Designing a nanobody against a cold shock domain

The target was a cold shock domain-containing protein from the Terrabacteria group: MARGKIKRIFAERGYGFIRLEDNSEVFFHRSSVKDTAFESLAEGQEVEVQVQSAARGPRASEVKPVQEQSRT

The starting binder was a nanobody: QVQLQESGGGLVQAGGSLRLSCAASGSTSSIDYSGWYRQAPGKEREFVAGIDSDGIIDYADSVKGRFTISRDNAKNTVYLQMNSLKPEDTAVYYCAVLKISYDGRTGRYTGQTDYWGQGTQVTVSS

The predicted pose of the binder on its target:
């Protein structure tokens, strides 16, 4: 799993883009979202991503929120 | 560069079925995502179903189990089979396709273009 932040969400269309820590980008579709609803994701949110290579660019096979403990 | 034409809409009684078609022409060789959307009078357009270039499918919760999206690549056509129709499904149904630009040298996506059809009316009477 790679880590990144959601760069852009097109909520009506059901897809978005993630910027990974290595500065590359991954396309994701709402069907790849795990552990939460696609509609609850926000631009800038940290996520973990399973990346698949594809001819037209990297794709996410899994996108899920980073599960970290809350801080006070 | 991509033209989309929906067909198959019409009037049907609740519980009935319709099959929508979306024929694509033009620069169709690199479509990254195809989907169906609908807009009822006085409401915002909403996502219904989508299929990506690898065949991964998603549905809105309101249509899961009743609607099926499929694709015939030889005909450049995407279908929406709508079963168990309800009056709440009444809307203009649009197909749309997405083309995205990827730069392998930078590892980044450089743009996206959405193409929309003109829409087909589906009316479900009670």
């Amino acid at each position: 799993m790679a880590r990144g932040k959601i760069k852009r969400i097109f909520a009506e269309r059901g897809y978005g883009f993630i910027r990974l820590e290595d500065n590359s980008e991954v396309f994701f579709h709402r069907s790849s979202v795990k552990d939460t609803a696609f509609e609850s994701l926000a631009e800038g949110q940290e996520v973990e991503v399973q990346v698949q290579s594809a001819a037209r660019g990297p794709r996410a096979s899994e996108v899920k929120p980073v599960q970290e403990q809350s801080r006070t | 560069q991509v033209q989309l034409q929906e067909s198959g809409g019409g009037l049907v009684q609740a519980g009935g079925s319709l099959r929508l078609s979306c024929a694509a022409s033009g620069s169709t060789s690199s479509i990254d995502y195809s989907g169906w959307y609908r807009q009822a009078p006085g409401k915002e357009r909403e996502f219904v179903a989508g299929i990506d270039s690898d065949g991964i499918i998603d549905y809105a919760d309101s249509v899961k189990g009743r609607f099926t999206i499929s694709r015939d690549n030889a005909k450049n056509t995407v279908y929406l089979q709508m079963n168990s129709l309800k009056p709440e499904d009444t809307a203009v149904y649009y197909c749309a396709v997405l083309k995205i630009s990827y730069d392998g040298r930078t590892g980044r996506y450089t743009g996206q273009t959405d193409y929309w059809g003109q829409g087909t009316q589906v009316t479900v009477s009670s």

The site centred on the target's aromatic residues Phe10, Tyr15, Phe17 and Phe27, which the binder's CDR3 loop covered. Around them lay charged and polar target residues, including Arg13, Glu25, His29, Arg30, Arg56 and Arg59. Numbering runs sequentially along each chain, not by an antibody scheme. All structures were computed, and each effect came from comparing predicted interfaces, with nothing measured.

The first step made Leu98→Glu and Arg108→Trp. Leu98 had packed on target Tyr15 and Phe27, and Arg108 had lain against target Arg19 and Glu25 while hydrogen bonding to the Asn23 backbone. The mutant was expected to bind far less avidly than the start. No reliable pose emerged, so one can only suspect that a charge among aromatic rings, or a bulky ring at a polar edge, fitted poorly.

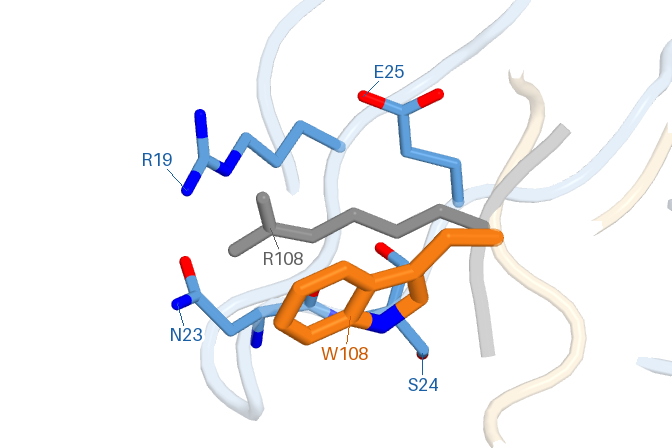
Arg108→Trp beside target Arg19, Asn23, Ser24 and Glu25, with the old side chain gray, the new one orange and target residues blue. Throughout, dashed lines are the polar contacts of just the one model drawn; the description keeps to bonds found in a majority of the models.

The next step combined Asp52→Glu, Asp58→Tyr and Leu98→Tyr. Asp52 had lacked a steady contact, Asp58 had formed a salt bridge with target Arg30, and Leu98 had touched target Tyr15 and Phe27. With these mutations, the binder was predicted to grip worse. Glu52 paired with target Arg59, but Asp32 lost that partner. Tyr58 gave up target Arg30, and Tyr98 bonded to the target's Arg13 backbone while leaving Phe27. The losses probably outweighed the gains.

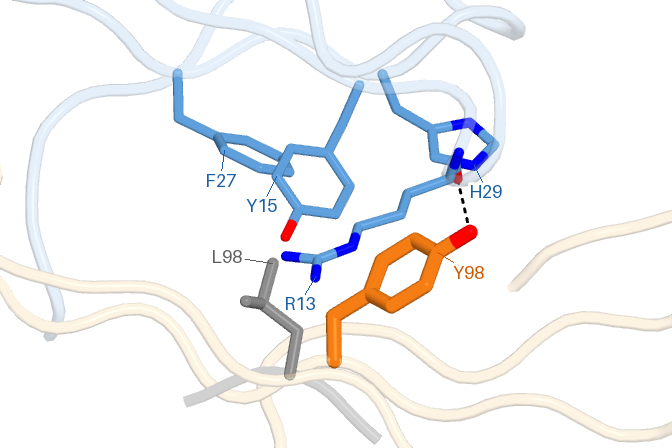
Leu98→Tyr with target Arg13, Tyr15, Phe27 and His29.

Then came Ile56→Lys, Thr110→Ser and Gln112→Ile. Ile56 had grazed target Ser31, Thr110 had held no steady contact, and Gln112 had packed on target Phe10. Relative to the start, predicted binding was worse. Lys56 hydrogen bonded to target Ser32, Ile112 touched target Phe10 and Phe17, and Ser110 stayed free. These contacts did not explain the decline.

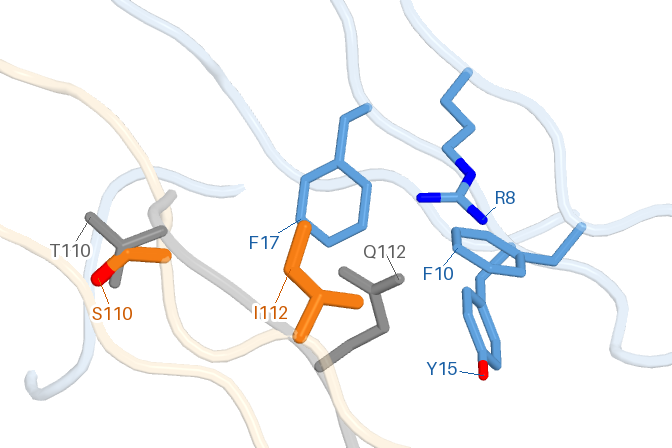
Gln112→Ile and Thr110→Ser with target Arg8, Phe10, Tyr15 and Phe17.

Ile100→Tyr was paired with Tyr109→Val. Ile100 had rested on target Phe17 and Phe27. Tyr109 had spanned target Phe17, Glu25, Val26, Phe27, Gly57 and Pro58, hydrogen bonding to Glu25 and the Pro58 backbone. Under these mutations, computed affinity went down. Tyr100 kept both rings, but Val109 retained only target Phe17 and its backbone bond to Glu25. Valine was probably too short to fill the space.

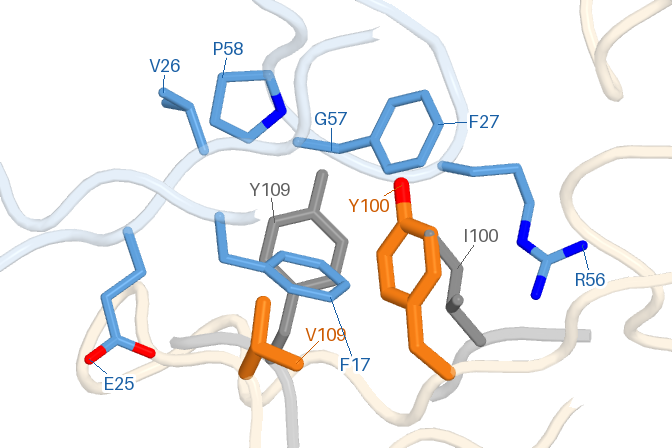
Tyr109→Val and Ile100→Tyr with target Phe17, Glu25, Phe27 and Pro58.

Another step made Ile56→Gln, Asp58→Gly and Leu98→Glu. Ile56 had brushed target Ser31, Asp58 had lain along target His29, Arg30 and Ser31, and Leu98 had covered target Tyr15 and Phe27. In a word, the prediction was worse. Gln56 added nothing, and Gly58 only skimmed target His29. Glu98 gained a salt bridge to target Arg13 and a hydrogen bond to Tyr15, which apparently could not repay the lost Phe27 packing and Arg30 salt bridge.

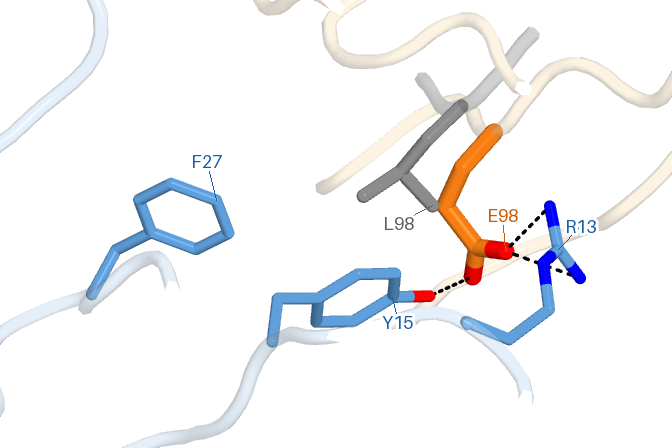
Leu98→Glu with target Arg13, Tyr15 and Phe27.

Ile31→Glu, Ile51→Ser and Gly107→Lys followed. Neither isoleucine had touched the target steadily, while Gly107 had shared a backbone hydrogen bond with target Glu25. This mutant was expected to bind more avidly than the start and became the best design so far. Lys107 kept the backbone bond and packed on target Ser24, Glu31 met target Arg56, and Ser51 stayed free. Asp52 replaced Asp32 as the partner of target Arg59, and Asp58 lost its salt bridge. Broader coverage may have helped, though no mutation could be credited alone.

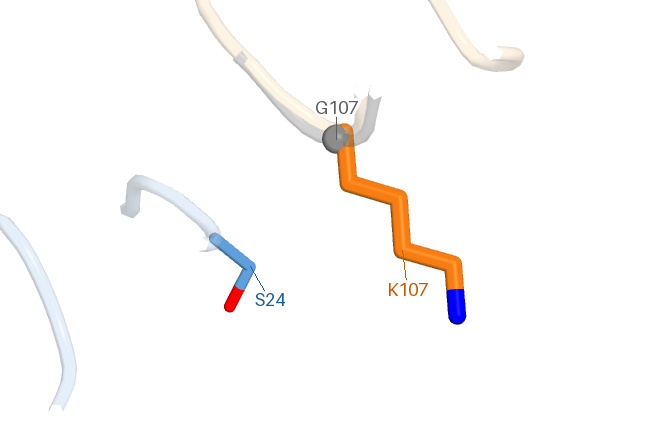
Gly107→Lys beside target Ser24.

On this new background came Ser30→Asn, Tyr33→Leu and Tyr102→Ala. Ser30 had had no steady partner, Tyr33 had packed on target Arg59, and Tyr102 had covered target Arg56, Gly57 and Pro58. With these changes, the modelled grip was worse. Asn30 reached target Arg56 and Leu33 touched target Phe27, but Ala102 held nothing steadily. Removing the broad ring from that target loop was a likely cost.

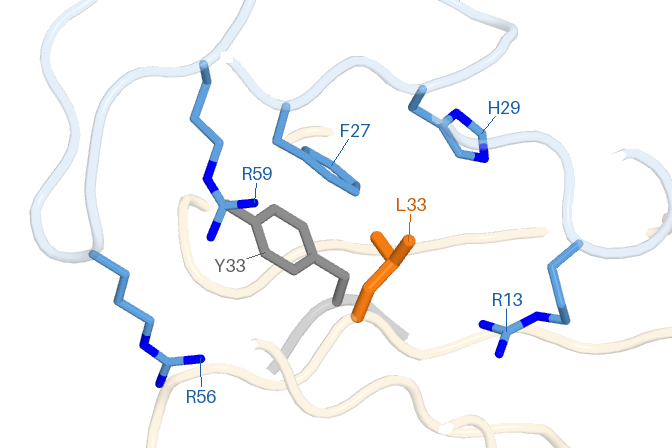
Tyr33→Leu with target Phe27, His29, Arg56 and Arg59.

The following step made Glu31→Ile and Tyr109→Gln. Glu31 had touched target Arg56, and Tyr109 had stretched from target Phe17 to Pro58. Relative to the best design so far, predicted binding was far worse. Ile31 made no steady contact, and Gln109 kept only target Phe17, losing even the backbone bond to Glu25. Like valine, glutamine seemed unable to replace a wide aromatic surface.

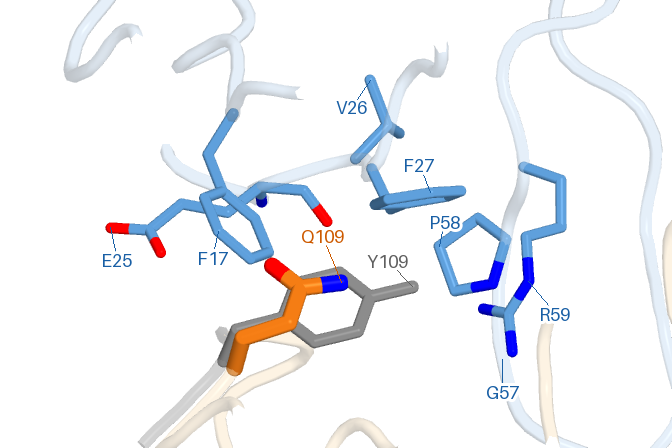
Tyr109→Gln with target Phe17, Glu25, Phe27 and Pro58.

Next were Tyr33→Ser, Ile56→Lys and Ile57→Thr. Tyr33 and Ile56 had both packed on target Arg59, while Ile57 had lacked a steady contact. Under these mutations, predicted affinity went up, and all were carried forward. Ser33 touched target His29 and Thr57 grazed target Ser31. Lys56 packed on target Ser31 and hydrogen bonded to Ser32 and the Ser61 backbone, while Asp32 regained target Arg59. A long amine-tipped side chain plausibly suited this oxygen-rich patch, but Lys56 had also appeared in a losing step, so context evidently mattered.

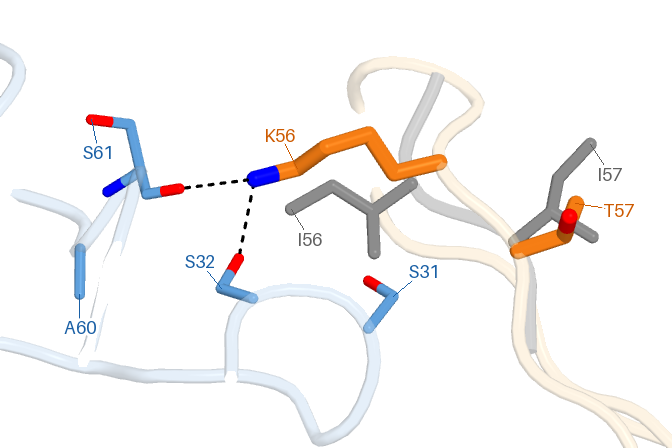
Ile56→Lys and Ile57→Thr with target Ser31, Ser32, Ala60 and Ser61, the old binder laid onto the new pose.

Tyr109→Arg and Gln112→Arg were then tried together. Tyr109 had bridged the target's aromatic face and the loop at Pro58, and Gln112 had packed on target Phe10 and Tyr15. The computed verdict, in brief, was far worse. The complex could not be modelled with confidence. Losing the tyrosine ring and adding positive charge to an arginine-rich site were both plausible causes.

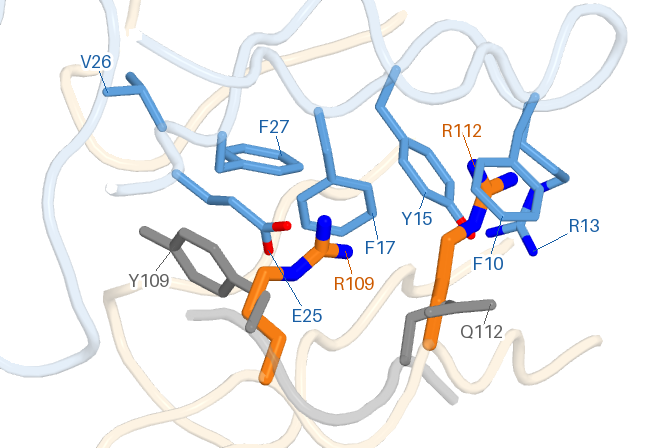
Tyr109→Arg and Gln112→Arg laid onto the earlier design's pose, with target Phe10, Tyr15, Phe17 and Phe27.

A further step made Asp58→Asn, Tyr102→Thr and Gln112→Leu. Asp58 had again been paired with target Arg30, Tyr102 had covered target Arg56 to Pro58, and Gln112 had touched target Phe10 and Tyr15. The mutant was expected to bind far less avidly than the best design so far. Again there was no trustworthy pose to inspect. Removing a complementary charge and a packing ring together may have been too much.

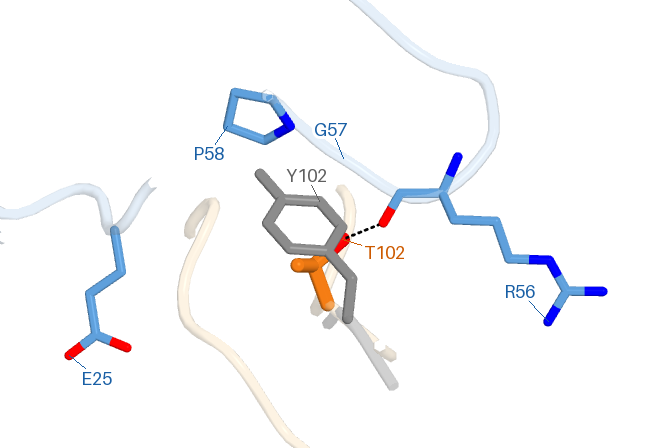
Tyr102→Thr with target Glu25, Arg56, Gly57 and Pro58.

Glu31→Ile returned, now with Ile100→Leu. By this point Glu31 had no steady contact, and Ile100 still rested on target Phe17 and Phe27. With this pair, the binder was predicted to grip better, and it became the best design so far. Ile31 stayed free, while Leu100 kept both rings and added a backbone hydrogen bond to target Arg56. Ser30 also reached target Arg56, and Tyr109 bonded to target Arg59. Leucine branches farther from the backbone than isoleucine, which may have let CDR3 settle closer.

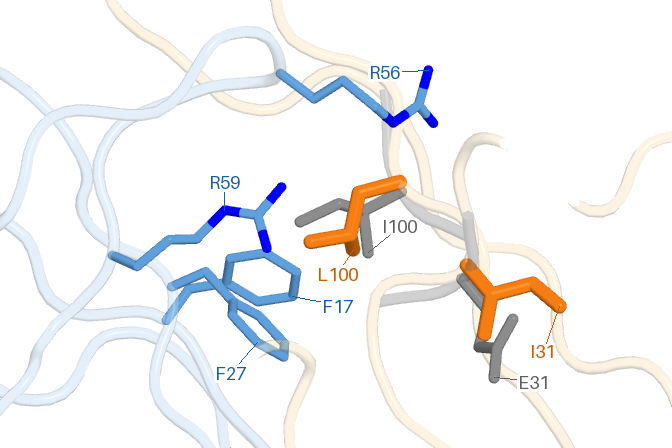
Ile100→Leu and Glu31→Ile with target Phe17, Phe27, Arg56 and Arg59.

Gly50→Thr came with Asp58→Tyr. Gly50 had skimmed target His29, and Asp58 had engaged target Arg30 and Ser31. Relative to the best design so far, modelled binding was worse. Thr50 packed on target His29, but Tyr58 kept only target Ser31, and Lys56 lost its hydrogen bonds. The added bulk probably displaced CDR2 from its polar partners.

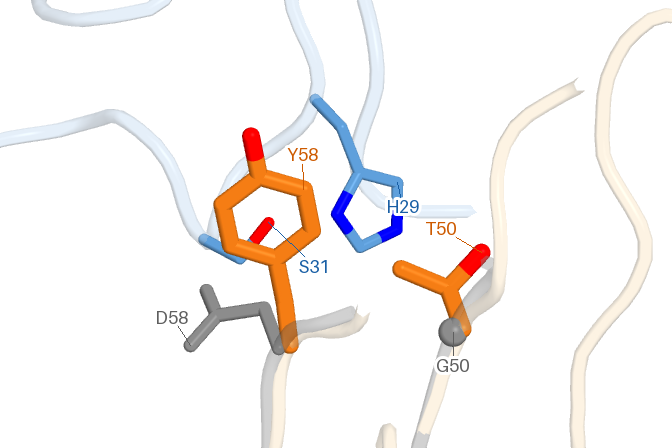
Asp58→Tyr and Gly50→Thr with target His29 and Ser31, the old binder laid onto the new pose.

Lys56→Ile, Leu100→Ile and Lys107→Gly restored starting residues. Lys56 had bonded to target Ser32 and Ser61, Leu100 had held target Phe17, Phe27 and Arg56, and Lys107 had packed on target Ser24. Under these reversions, computed affinity fell sharply. Ile56 engaged only target Ser31, Ile100 only target Phe27, and Gly107 only the target's Glu25 backbone. This suggested that the replaced residues mattered as a group, without showing which mattered most.

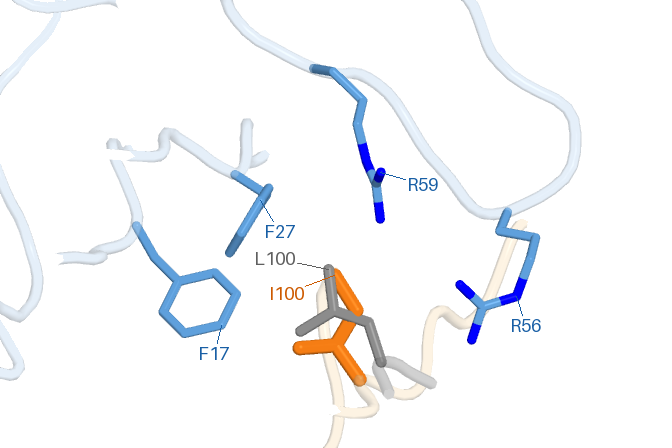
Leu100→Ile with target Phe17, Phe27, Arg56 and Arg59.

Another step made Ser30→Val, Leu98→Val and Arg108→Met. Ser30 had touched target Arg56, Leu98 target Tyr15 and Phe27, and Arg108 target Arg19, Asn23 and Glu25. Summed up, the prediction was far worse. Val30 scarcely reached its partner, Val98 lost target Phe27, and Met108 kept only target Glu25. Arg45 also lost its salt bridge to target Glu12. Any relief from removing the positive charge near target Arg19 was apparently outweighed by lost packing and hydrogen bonding.

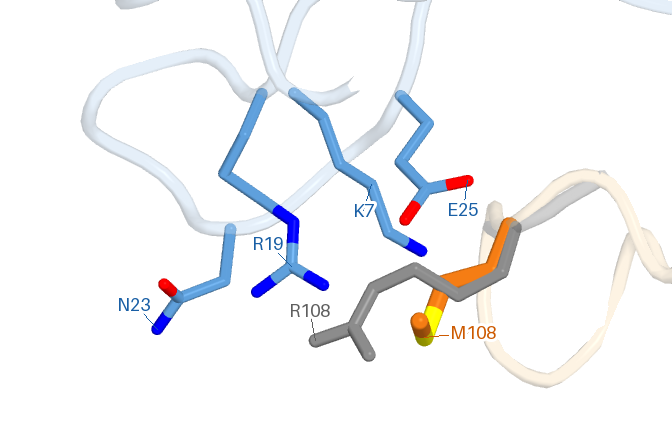
Arg108→Met with target Lys7, Arg19, Asn23 and Glu25.

Ser51→Ala, Asp52→Thr and Thr57→Val all lay in CDR2. Ser51 had brushed target His29, Asp52 had packed on it, and Thr57 had grazed target Ser31. This mutant was expected to bind far less avidly than the best design so far. Thr52 now touched target Ala54, and Ala51 and Val57 lay loosely by target Ala55. The binder seemed to have shifted, perhaps because the less polar loop no longer suited its original patch.

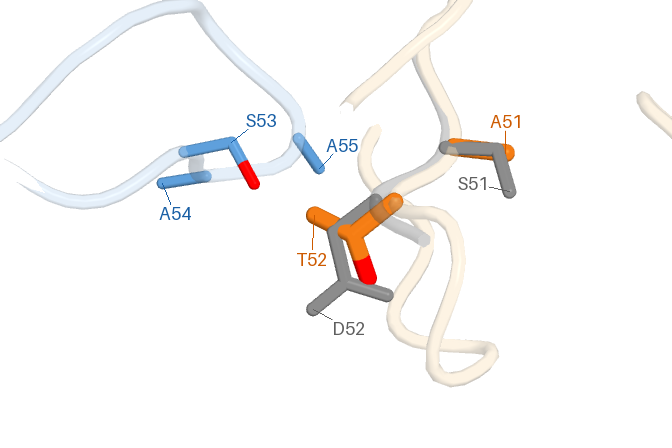
Asp52→Thr and Ser51→Ala with target Ser53, Ala54 and Ala55, the old binder laid onto the new pose.

The best design overall carried Tyr33→Ser, Ile51→Ser, Ile56→Lys, Ile57→Thr, Ile100→Leu and Gly107→Lys. It was predicted to bind far better than the start, with a confidently modelled interface: QVQLQESGGGLVQAGGSLRLSCAASGSTSSIDSSGWYRQAPGKEREFVAGSDSDGKTDYADSVKGRFTISRDNAKNTVYLQMNSLKPEDTAVYYCAVLKLSYDGRTKRYTGQTDYWGQGTQVTVSS

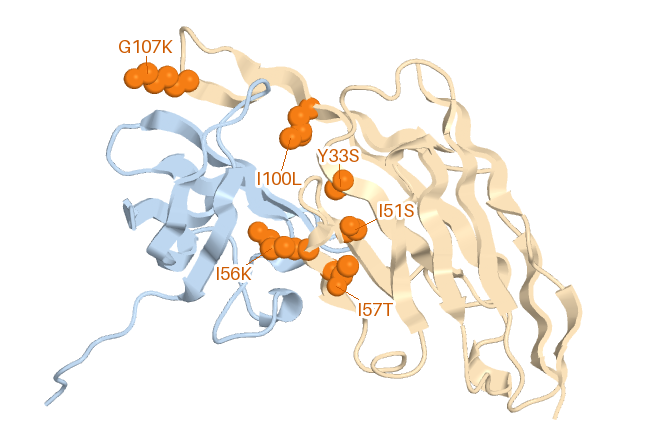
The final complex, with the target pale blue, the binder pale orange and side chains that differ from the start as orange spheres.

For this target, the predictions favored a hydrophobic CDR3 core. Leu98 and Leu100 covered target Tyr15, Phe17 and Phe27, Tyr109 reached from those rings to Pro58 and Arg59, and Tyr102 lay over the target's Arg56 to Pro58 loop. Gln112 sat on target Phe10 and its neighboring rings.

Around that core, they favored polar and charged side chains. Asp32, Asp58 and Asp114 paired with target Arg56 and Arg59, Arg30, and Arg13, respectively, and framework Arg45 paired with target Glu12. Lys56 bonded to target Ser32 and Ser61 from a polar CDR2, while Lys107 and Arg108 lined the target strand from Asn23 to Glu25.

The predictions argued against giving up the rings at binder positions 102 and 109, losing contact with target Phe27 at position 98, replacing Asp58 or Arg108, and making CDR2 less polar. Because every step combined mutations, these preferences remained inferences from groups of changes.